Shaping a nanobody against a RimI-like acetylase

A tyrosine on a strand of the target lies where all three binding loops of the starting nanobody meet. The target is a ribosomal protein S18 acetylase RimI-like enzyme from Erwiniaceae. Every structure and every effect on binding described here is computed, not measured.

The target sequence is: MTLILREARQSDVSLLSELGVSTYTHHFKQYWTHREELDEFLKQEYSLQVIESSLTDPSAGWYVVETSFPIGFVKVIWRCSIPGTPLQGTLLKKLYLSEGSTGKNYGQLIFDEVAEMAKERGSDFLWLEVLKENTRARRFYERQGMTFIRDNFYNTATQNVTVHVLGMNL

The starting nanobody is: QVQLQESGGGLVQPGGSLRLSCAASGSLNDAGFLGWYRQPPGKQREWVATIDIQDNIDYADSVKGRFAISRDNAKNTVYLQMNDLKPEDTAVYYCNAKSFFGDSWGQGTQVTVSS

Folding the sequences together gives this model.
Amino acid sequence: MTLILREARQSDVSLLSELGVSTYTHHFKQYWTHREELDEFLKQEYSLQVIESSLTDPSAGWYVVETSFPIGFVKVIWRCSIPGTPLQGTLLKKLYLSEGSTGKNYGQLIFDEVAEMAKERGSDFLWLEVLKENTRARRFYERQGMTFIRDNFYNTATQNVTVHVLGMNL
Amino acid sequence: QVQLQESGGGLVQPGGSLRLSCAASGSLNDAGFLGWYRQPPGKQREWVATIDIQDNIDYADSVKGRFAISRDNAKNTVYLQMNDLKPEDTAVYYCNAKSFFGDSWGQGTQVTVSS
Repeated sequence: MTLILREARQSDVSLLSELGVSTYTHHFKQYWTHREELDEFLKQEYSLQVIESSLTDPSAGWYVVETSFPIGFVKVIWRCSIPGTPLQGTLLKKLYLSEGSTGKNYGQLIFDEVAEMAKERGSDFLWLEVLKENTRARRFYERQGMTFIRDNFYNTATQNVTVHVLGMNL
Repeated sequence: QVQLQESGGGLVQPGGSLRLSCAASGSLNDAGFLGWYRQPPGKQREWVATIDIQDNIDYADSVKGRFAISRDNAKNTVYLQMNDLKPEDTAVYYCNAKSFFGDSWGQGTQVTVSS
């Protein structure tokens, strides 16, 4: 079964919105104390208008992950600085698979393809943020050769959020 | 997502000073990072200064000792004090706020350092 990353088009806006909401909710709702904050996050990240606008932004890349049908998606930001540092590279912003497609080694195949796309665009550095509580994802990225750079701290109205910044040379 | 608007740019002689302001449409308390970036003529946007949620401040080497970033959360405003300005500081300056929910940019304000 061939897995490919297909560049998203405006005709994919509804698909990306549905996949974004469903995959995030299945994987991450337990990290949110208040449902209304989760709902606002999902609206700001995956509303039709937000995705439609983001698809016109040349600094961002959206990809649909397909086998015989869509099973997930990827978002990257091609030239993105780690805040507060001179380090710049491709940010792997989103990598999500539908629940039925996890555990088939697709994550590694997708990661390798993202790294190759970043190299082809002249990037020499790949980085991402992973929630501190998501130790499974951190281990996965470390096995791909990523290393810890720093912690970043954010707030919501009710929660303090810590993410690990991981990076690797390409 | 907060809206950002820069002001305070202009024409200044070498050695002069300017203070940039960035007004936000809402609270900046949730921002993990507040920062200033600049785009010199014909070049890509480059990082200038950031202040994080813990009030740690970082500067690009080219501006360290001359520029100072600050914030006033009660006024939802970020500032960049620029002293000892040089011709190479000529750029469009952009304010940026990074939060868990998103990344916001202003439309920019022009700074021109010329005799």

Numbering runs sequentially along each chain and follows no antibody scheme. The tyrosine is Tyr154, flanked by Phe153 and Asn155. The target also offers a helix bearing Phe41 and several glutamates, and a loop around Pro83. Each candidate is compared with the baseline, the best design so far.

What does D30G+A31I do in CDR1? It is predicted to stabilize the complex, and it becomes the baseline. Binder Asp30 merely rests against target Asn155, and Ala31 has no lasting contact, whereas Gly30 and Ile31 both form backbone-to-backbone hydrogen bonds with Asn155. In CDR3, Phe100 loses target Trp32 but gains a backbone hydrogen bond to Lys93, and Phe101 reaches target Glu45. Glycine's flexibility may let the loop settle against the strand, though this pair cannot apportion the credit.

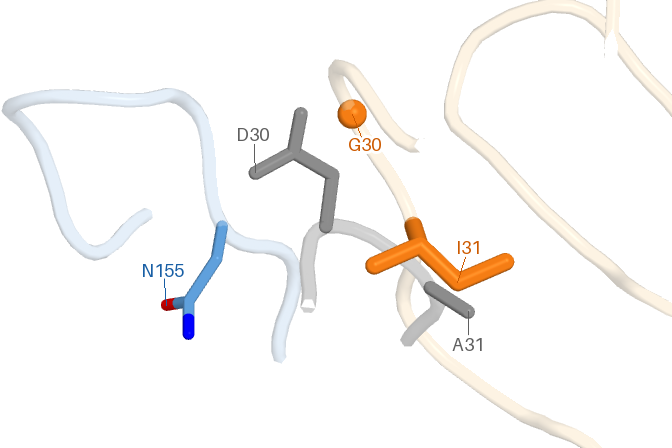
D30G+A31I beside target Asn155, with the old binder laid onto the new pose, old side chains gray, new ones orange and target residues blue. Each close-up shows one of several predicted models, with close polar atoms joined by dashes; the description keeps to bonds found in a majority of the models.

Can leucine stand in for its isomer, as in I31L? The replacement is expected to reduce affinity sharply. Leu31 has no steady contact, binder positions 30 and 31 both lose their hydrogen bonds to target Asn155, and the new CDR3 contacts with target Lys93 and Glu45 vanish. Moving the side chain's branch point apparently changes how the whole loop sits.

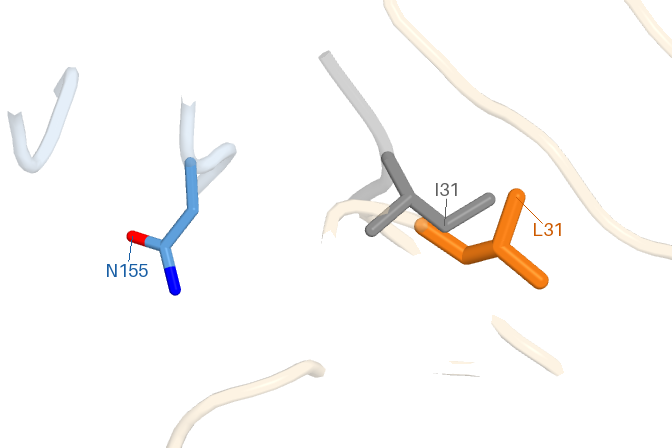
I31L beside target Asn155.

How does G32E, next along CDR1, fare? It is predicted to impair binding severely. Binder Gly32 only grazes target Phe153 and Tyr154, and with glutamate there the nanobody cannot be placed reliably. There may be no room for a long, charged side chain, but no contacts are available to confirm this.

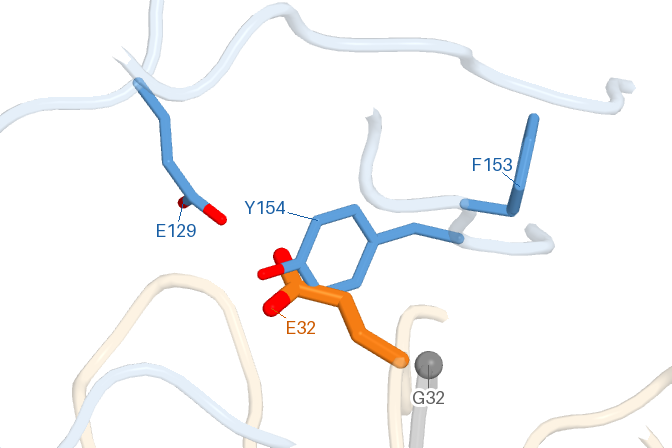
G32E laid onto the earlier design's pose, with target Glu129, Phe153 and Tyr154.

What about I53L+F101K, spanning CDR2 and CDR3? This pair is expected to hurt greatly. In the baseline, Ile53 lies along target Phe153, Tyr154 and Asn155, while Phe101 meets Phe41, Gln44 and Glu45 on the target helix. The candidate has no trustworthy pose. Losing an aromatic ring beside Phe41 is a plausible cause, but neither replacement is tested alone.

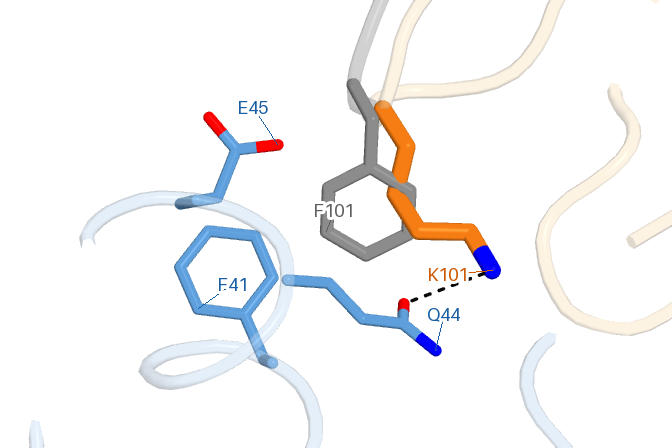
F101K with target Phe41, Gln44 and Glu45.

What happens when N29F puts a ring into CDR1? Affinity is expected to rise, and this candidate becomes the baseline. Binder Asn29 only skims the surface, but Phe29 nestles against target Trp32, Glu37, Glu40, Phe41 and Thr156, and binder Phe100 now touches Thr156 too. The ring probably suits this patch because it can cover both aromatic side chains and the nonpolar stems of the glutamates.

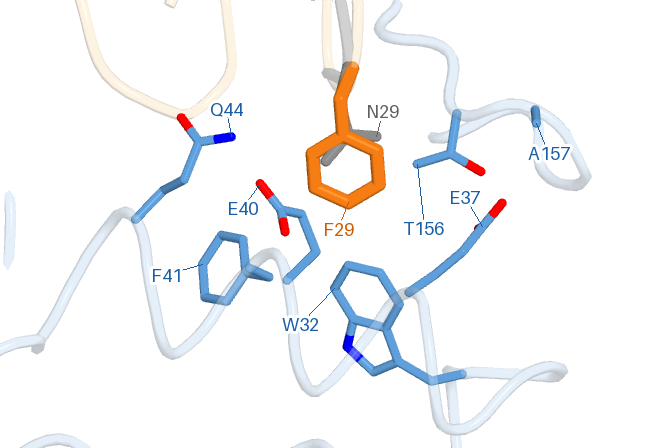
N29F among target Trp32, Glu37, Glu40, Phe41 and Thr156.

How does CDR3 respond to F101P? The replacement is predicted to destabilize the complex strongly. Pro101 keeps the contact with target Gln44 but gives up Phe41 and Glu45. Proline likely lacks the reach to cover this face of the helix, and it also restricts the loop's backbone.

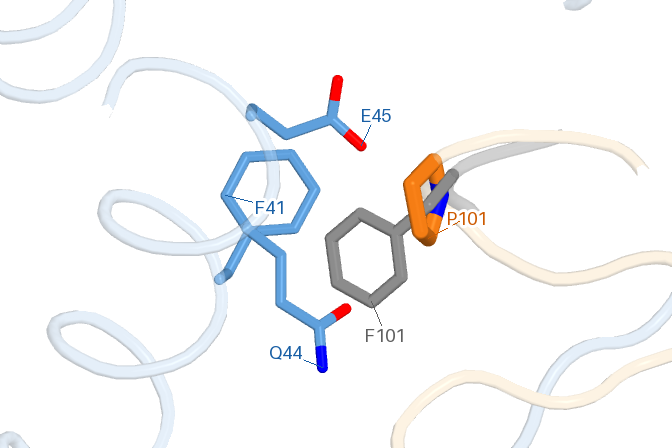
F101P with target Phe41, Gln44 and Glu45.

And if I31G removes a CDR1 side chain altogether? A large loss of affinity is expected. Gly31 keeps the backbone hydrogen bond to target Asn155, so the contacts do not explain the result. Perhaps a run of glycines from binder position 30 to 32 leaves the loop too mobile.

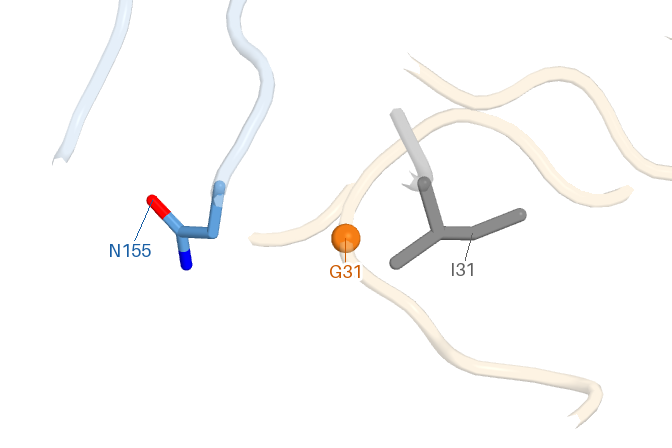
I31G beside target Asn155.

What follows from F100P in CDR3? Binding is predicted to be badly impaired. Binder Phe100 bridges target Phe41, Tyr154, Thr156 and Val161, and proline retains only Tyr154, along with the backbone hydrogen bond to Lys93. Farther away, binder Ile31 loses its bond to target Asn155, and binder Tyr37 and Thr50 part from target Ser81 and Gly84. The large ring seems to help seat the entire nanobody.

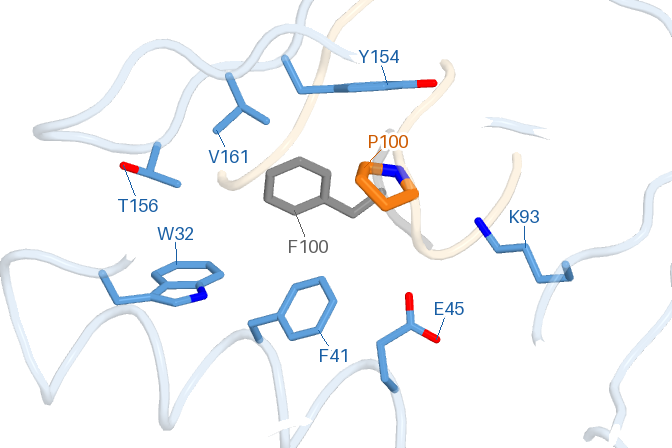
F100P with target Phe41, Lys93, Tyr154, Thr156 and Val161.

What comes of adding charges to CDR1 and CDR3 with G30E+S99R? Together they are predicted to destabilize the complex greatly. Glu30 touches target Thr156 but lacks glycine's backbone bond to Asn155, and binder Phe29 leaves target Trp32, Glu37 and Glu40. Arg99, like the serine before it, hardly meets the target. The lost contacts point toward position 30, although the pair does not isolate it.

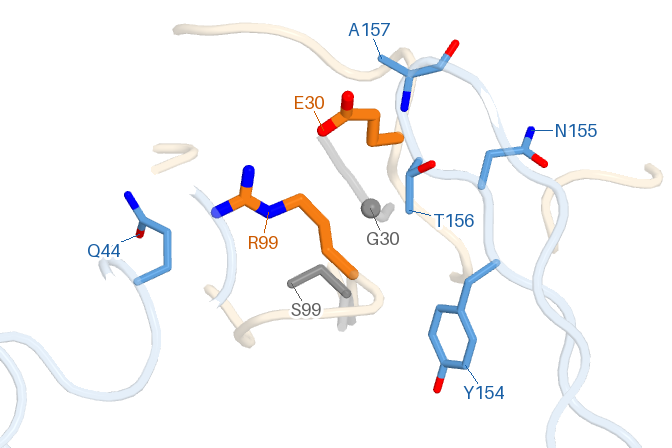
G30E+S99R with target Gln44, Tyr154, Asn155 and Thr156, the old binder laid onto the new pose.

Does a smaller, more polar CDR2 residue matter, as in I53T? Predicted binding is essentially unchanged, and the baseline stands. Thr53 stays against target Asn155 while letting go of Phe153 and Tyr154, which suggests that those isoleucine contacts contribute little.

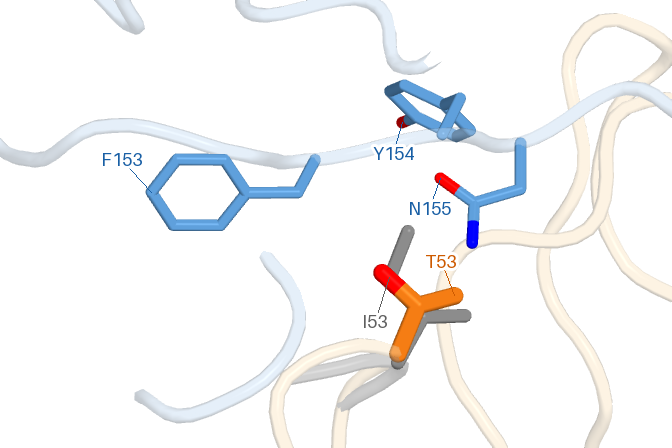
I53T with target Phe153, Tyr154 and Asn155.

What of N56S, also in CDR2? It is expected neither to help nor to hurt, and is not kept. Binder Asn56 just brushes target Phe153, and serine makes no lasting contact, so there seems little to lose at this edge.

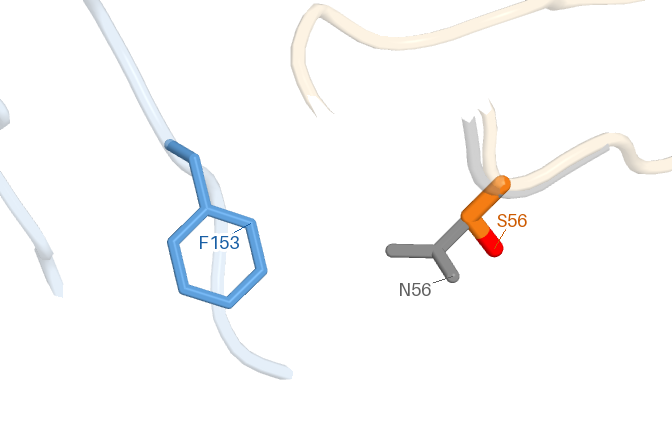
N56S near target Phe153.

Where does F33R+S99A, in CDR1 and CDR3, lead? It is expected to reduce affinity steeply. Binder Phe33 sits against target Pro83 and Asn152. Arginine keeps Pro83 and hydrogen bonds to Asn152, but brings its positive charge close to target Arg150. Binder Tyr37, Thr50 and Phe100 also lose hold of target Ser81, Gly84 and Thr156, respectively. Repulsion is a reasonable suspect, though Ala99, still only grazing target Tyr154, cannot be cleared.

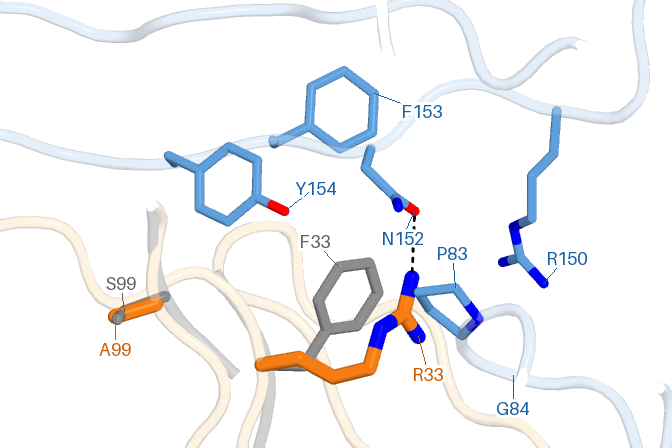
F33R+S99A with target Pro83, Arg150, Asn152 and Tyr154.

Would F33Y at the same CDR1 position behave differently? It is predicted to leave the complex about as stable as the baseline, so phenylalanine stays. Tyr33 preserves the contacts with target Pro83 and Asn152, reaches Tyr154, and hydrogen bonds to Asn152 and the backbone of Phe153. Those bonds may only repay the cost of taking a hydroxyl out of water.

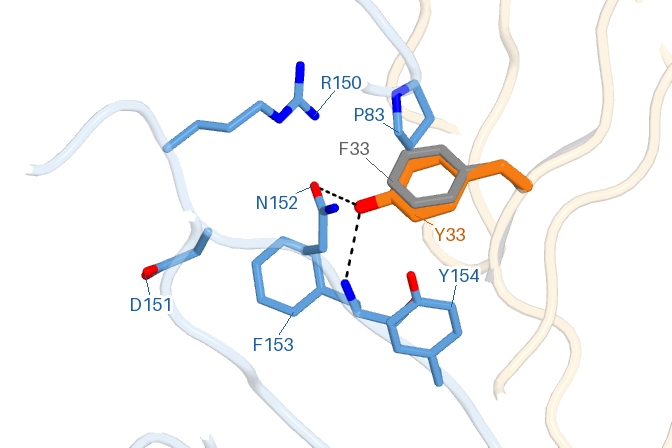
F33Y with target Pro83, Asn152, Phe153 and Tyr154.

What does reversing a CDR3 charge with K98E do? It is predicted to impair binding. Both lysine and glutamate lean on target Pro83, so the contacts offer no explanation. A negative charge may be less welcome in these surroundings.

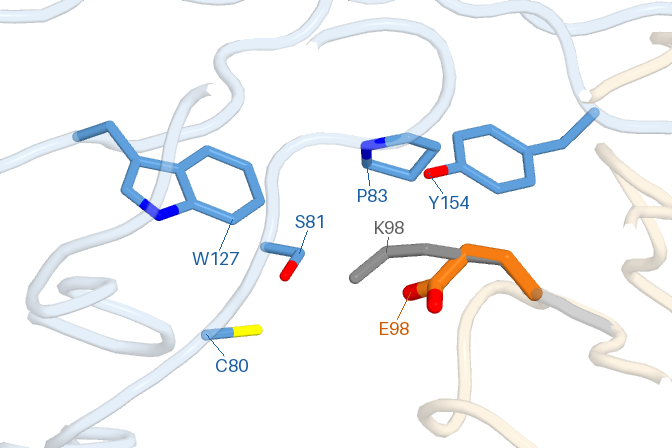
K98E with target Pro83, Trp127 and Tyr154.

How does CDR1 take F29T? The replacement is expected to hurt. Thr29 gives up the ring's whole patch, including target Trp32 and Phe41, and only skims Asn155, while binder Ile31 loses its backbone bond to that residue. Like the original asparagine, threonine appears too small and polar to engage the helix.

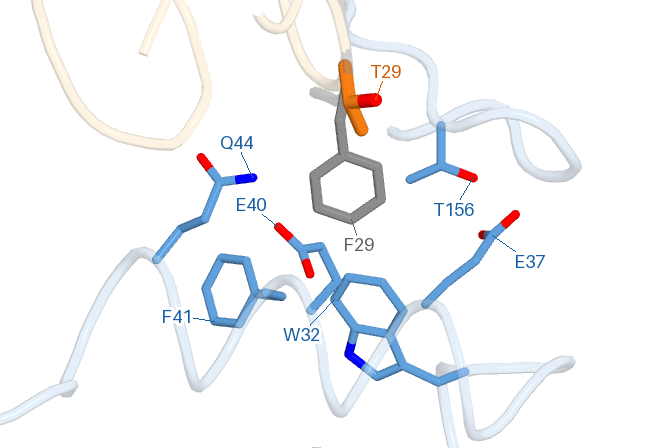
F29T with target Trp32, Glu37, Glu40, Phe41 and Thr156.

What results from I31N+K98Y, in CDR1 and CDR3? Expected affinity holds roughly level, and the baseline is retained. Asn31 maintains the backbone bond to target Asn155, and Tyr98 adds target Tyr154 to the existing Pro83 contact. Neither isoleucine nor a positive charge looks indispensable in this combination, but a gain at one position could hide a loss at the other.

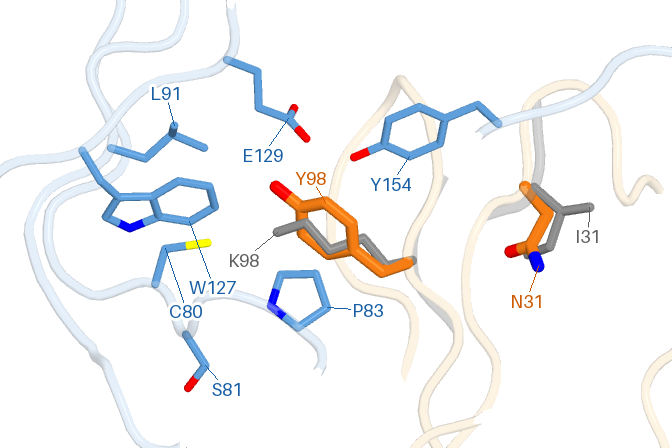
I31N+K98Y with target Pro83, Trp127 and Tyr154.

What if G30D restores the starting aspartate in CDR1? The complex is predicted to be strongly destabilized. Asp30 touches target Asn155 without the backbone hydrogen bond, and binder Phe29 loses target Trp32, Glu37 and Glu40, although binder Phe100 regains Trp32. This replacement isolates the value of Gly30 in the current baseline. The same losses accompany Glu30, suggesting that glycine lets the loop pair with the strand while holding Phe29 against the helix.

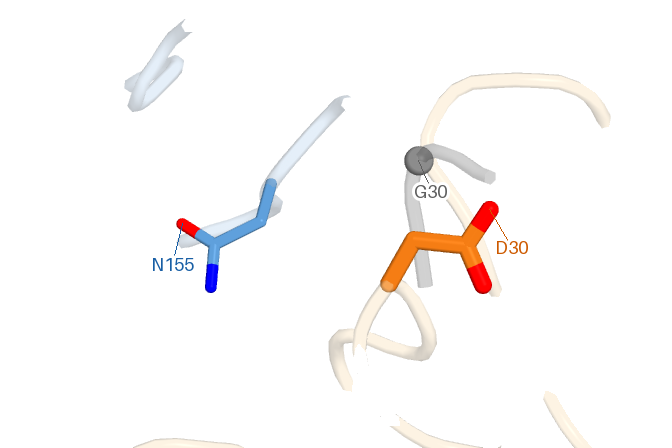
G30D beside target Asn155, with the old binder laid onto the new pose.

The best design overall carries N29F+D30G+A31I, which together are predicted to improve binding greatly over the start, with a confidently modelled interface.

Its sequence is: QVQLQESGGGLVQPGGSLRLSCAASGSLFGIGFLGWYRQPPGKQREWVATIDIQDNIDYADSVKGRFAISRDNAKNTVYLQMNDLKPEDTAVYYCNAKSFFGDSWGQGTQVTVSS

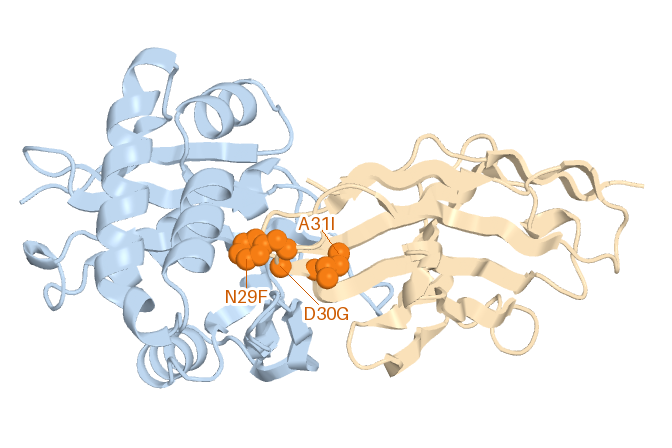
The whole final complex, with the target pale blue, the binder pale orange and the side chains of N29F+D30G+A31I as orange spheres.

So what does this target want from a binder? The predictions favor aromatic rings at binder positions 29, 100 and 101, gathered around target Phe41, and a CDR1 backbone that hydrogen bonds to target Asn155. That pairing fares best with glycine at 30 and isoleucine at 31, with asparagine at 31 tolerated alongside Tyr98. They also favor keeping glycine at 32, phenylalanine or tyrosine at 33, and lysine over glutamate at 98, while positions 53 and 56 accept small polar residues.

Around this core, binder Tyr37, Gln44, Trp47 and Thr50 meet the target loop from Arg79 to Pro86, and binder Asp58 forms a salt bridge with target Arg150, although no candidate tests these positions. The predictions argue against acidic residues at binder positions 30, 32 and 98, leucine or glycine at 31, small polar residues at 29, proline at 100 or 101, and probably a positive charge at 33, next to target Arg150.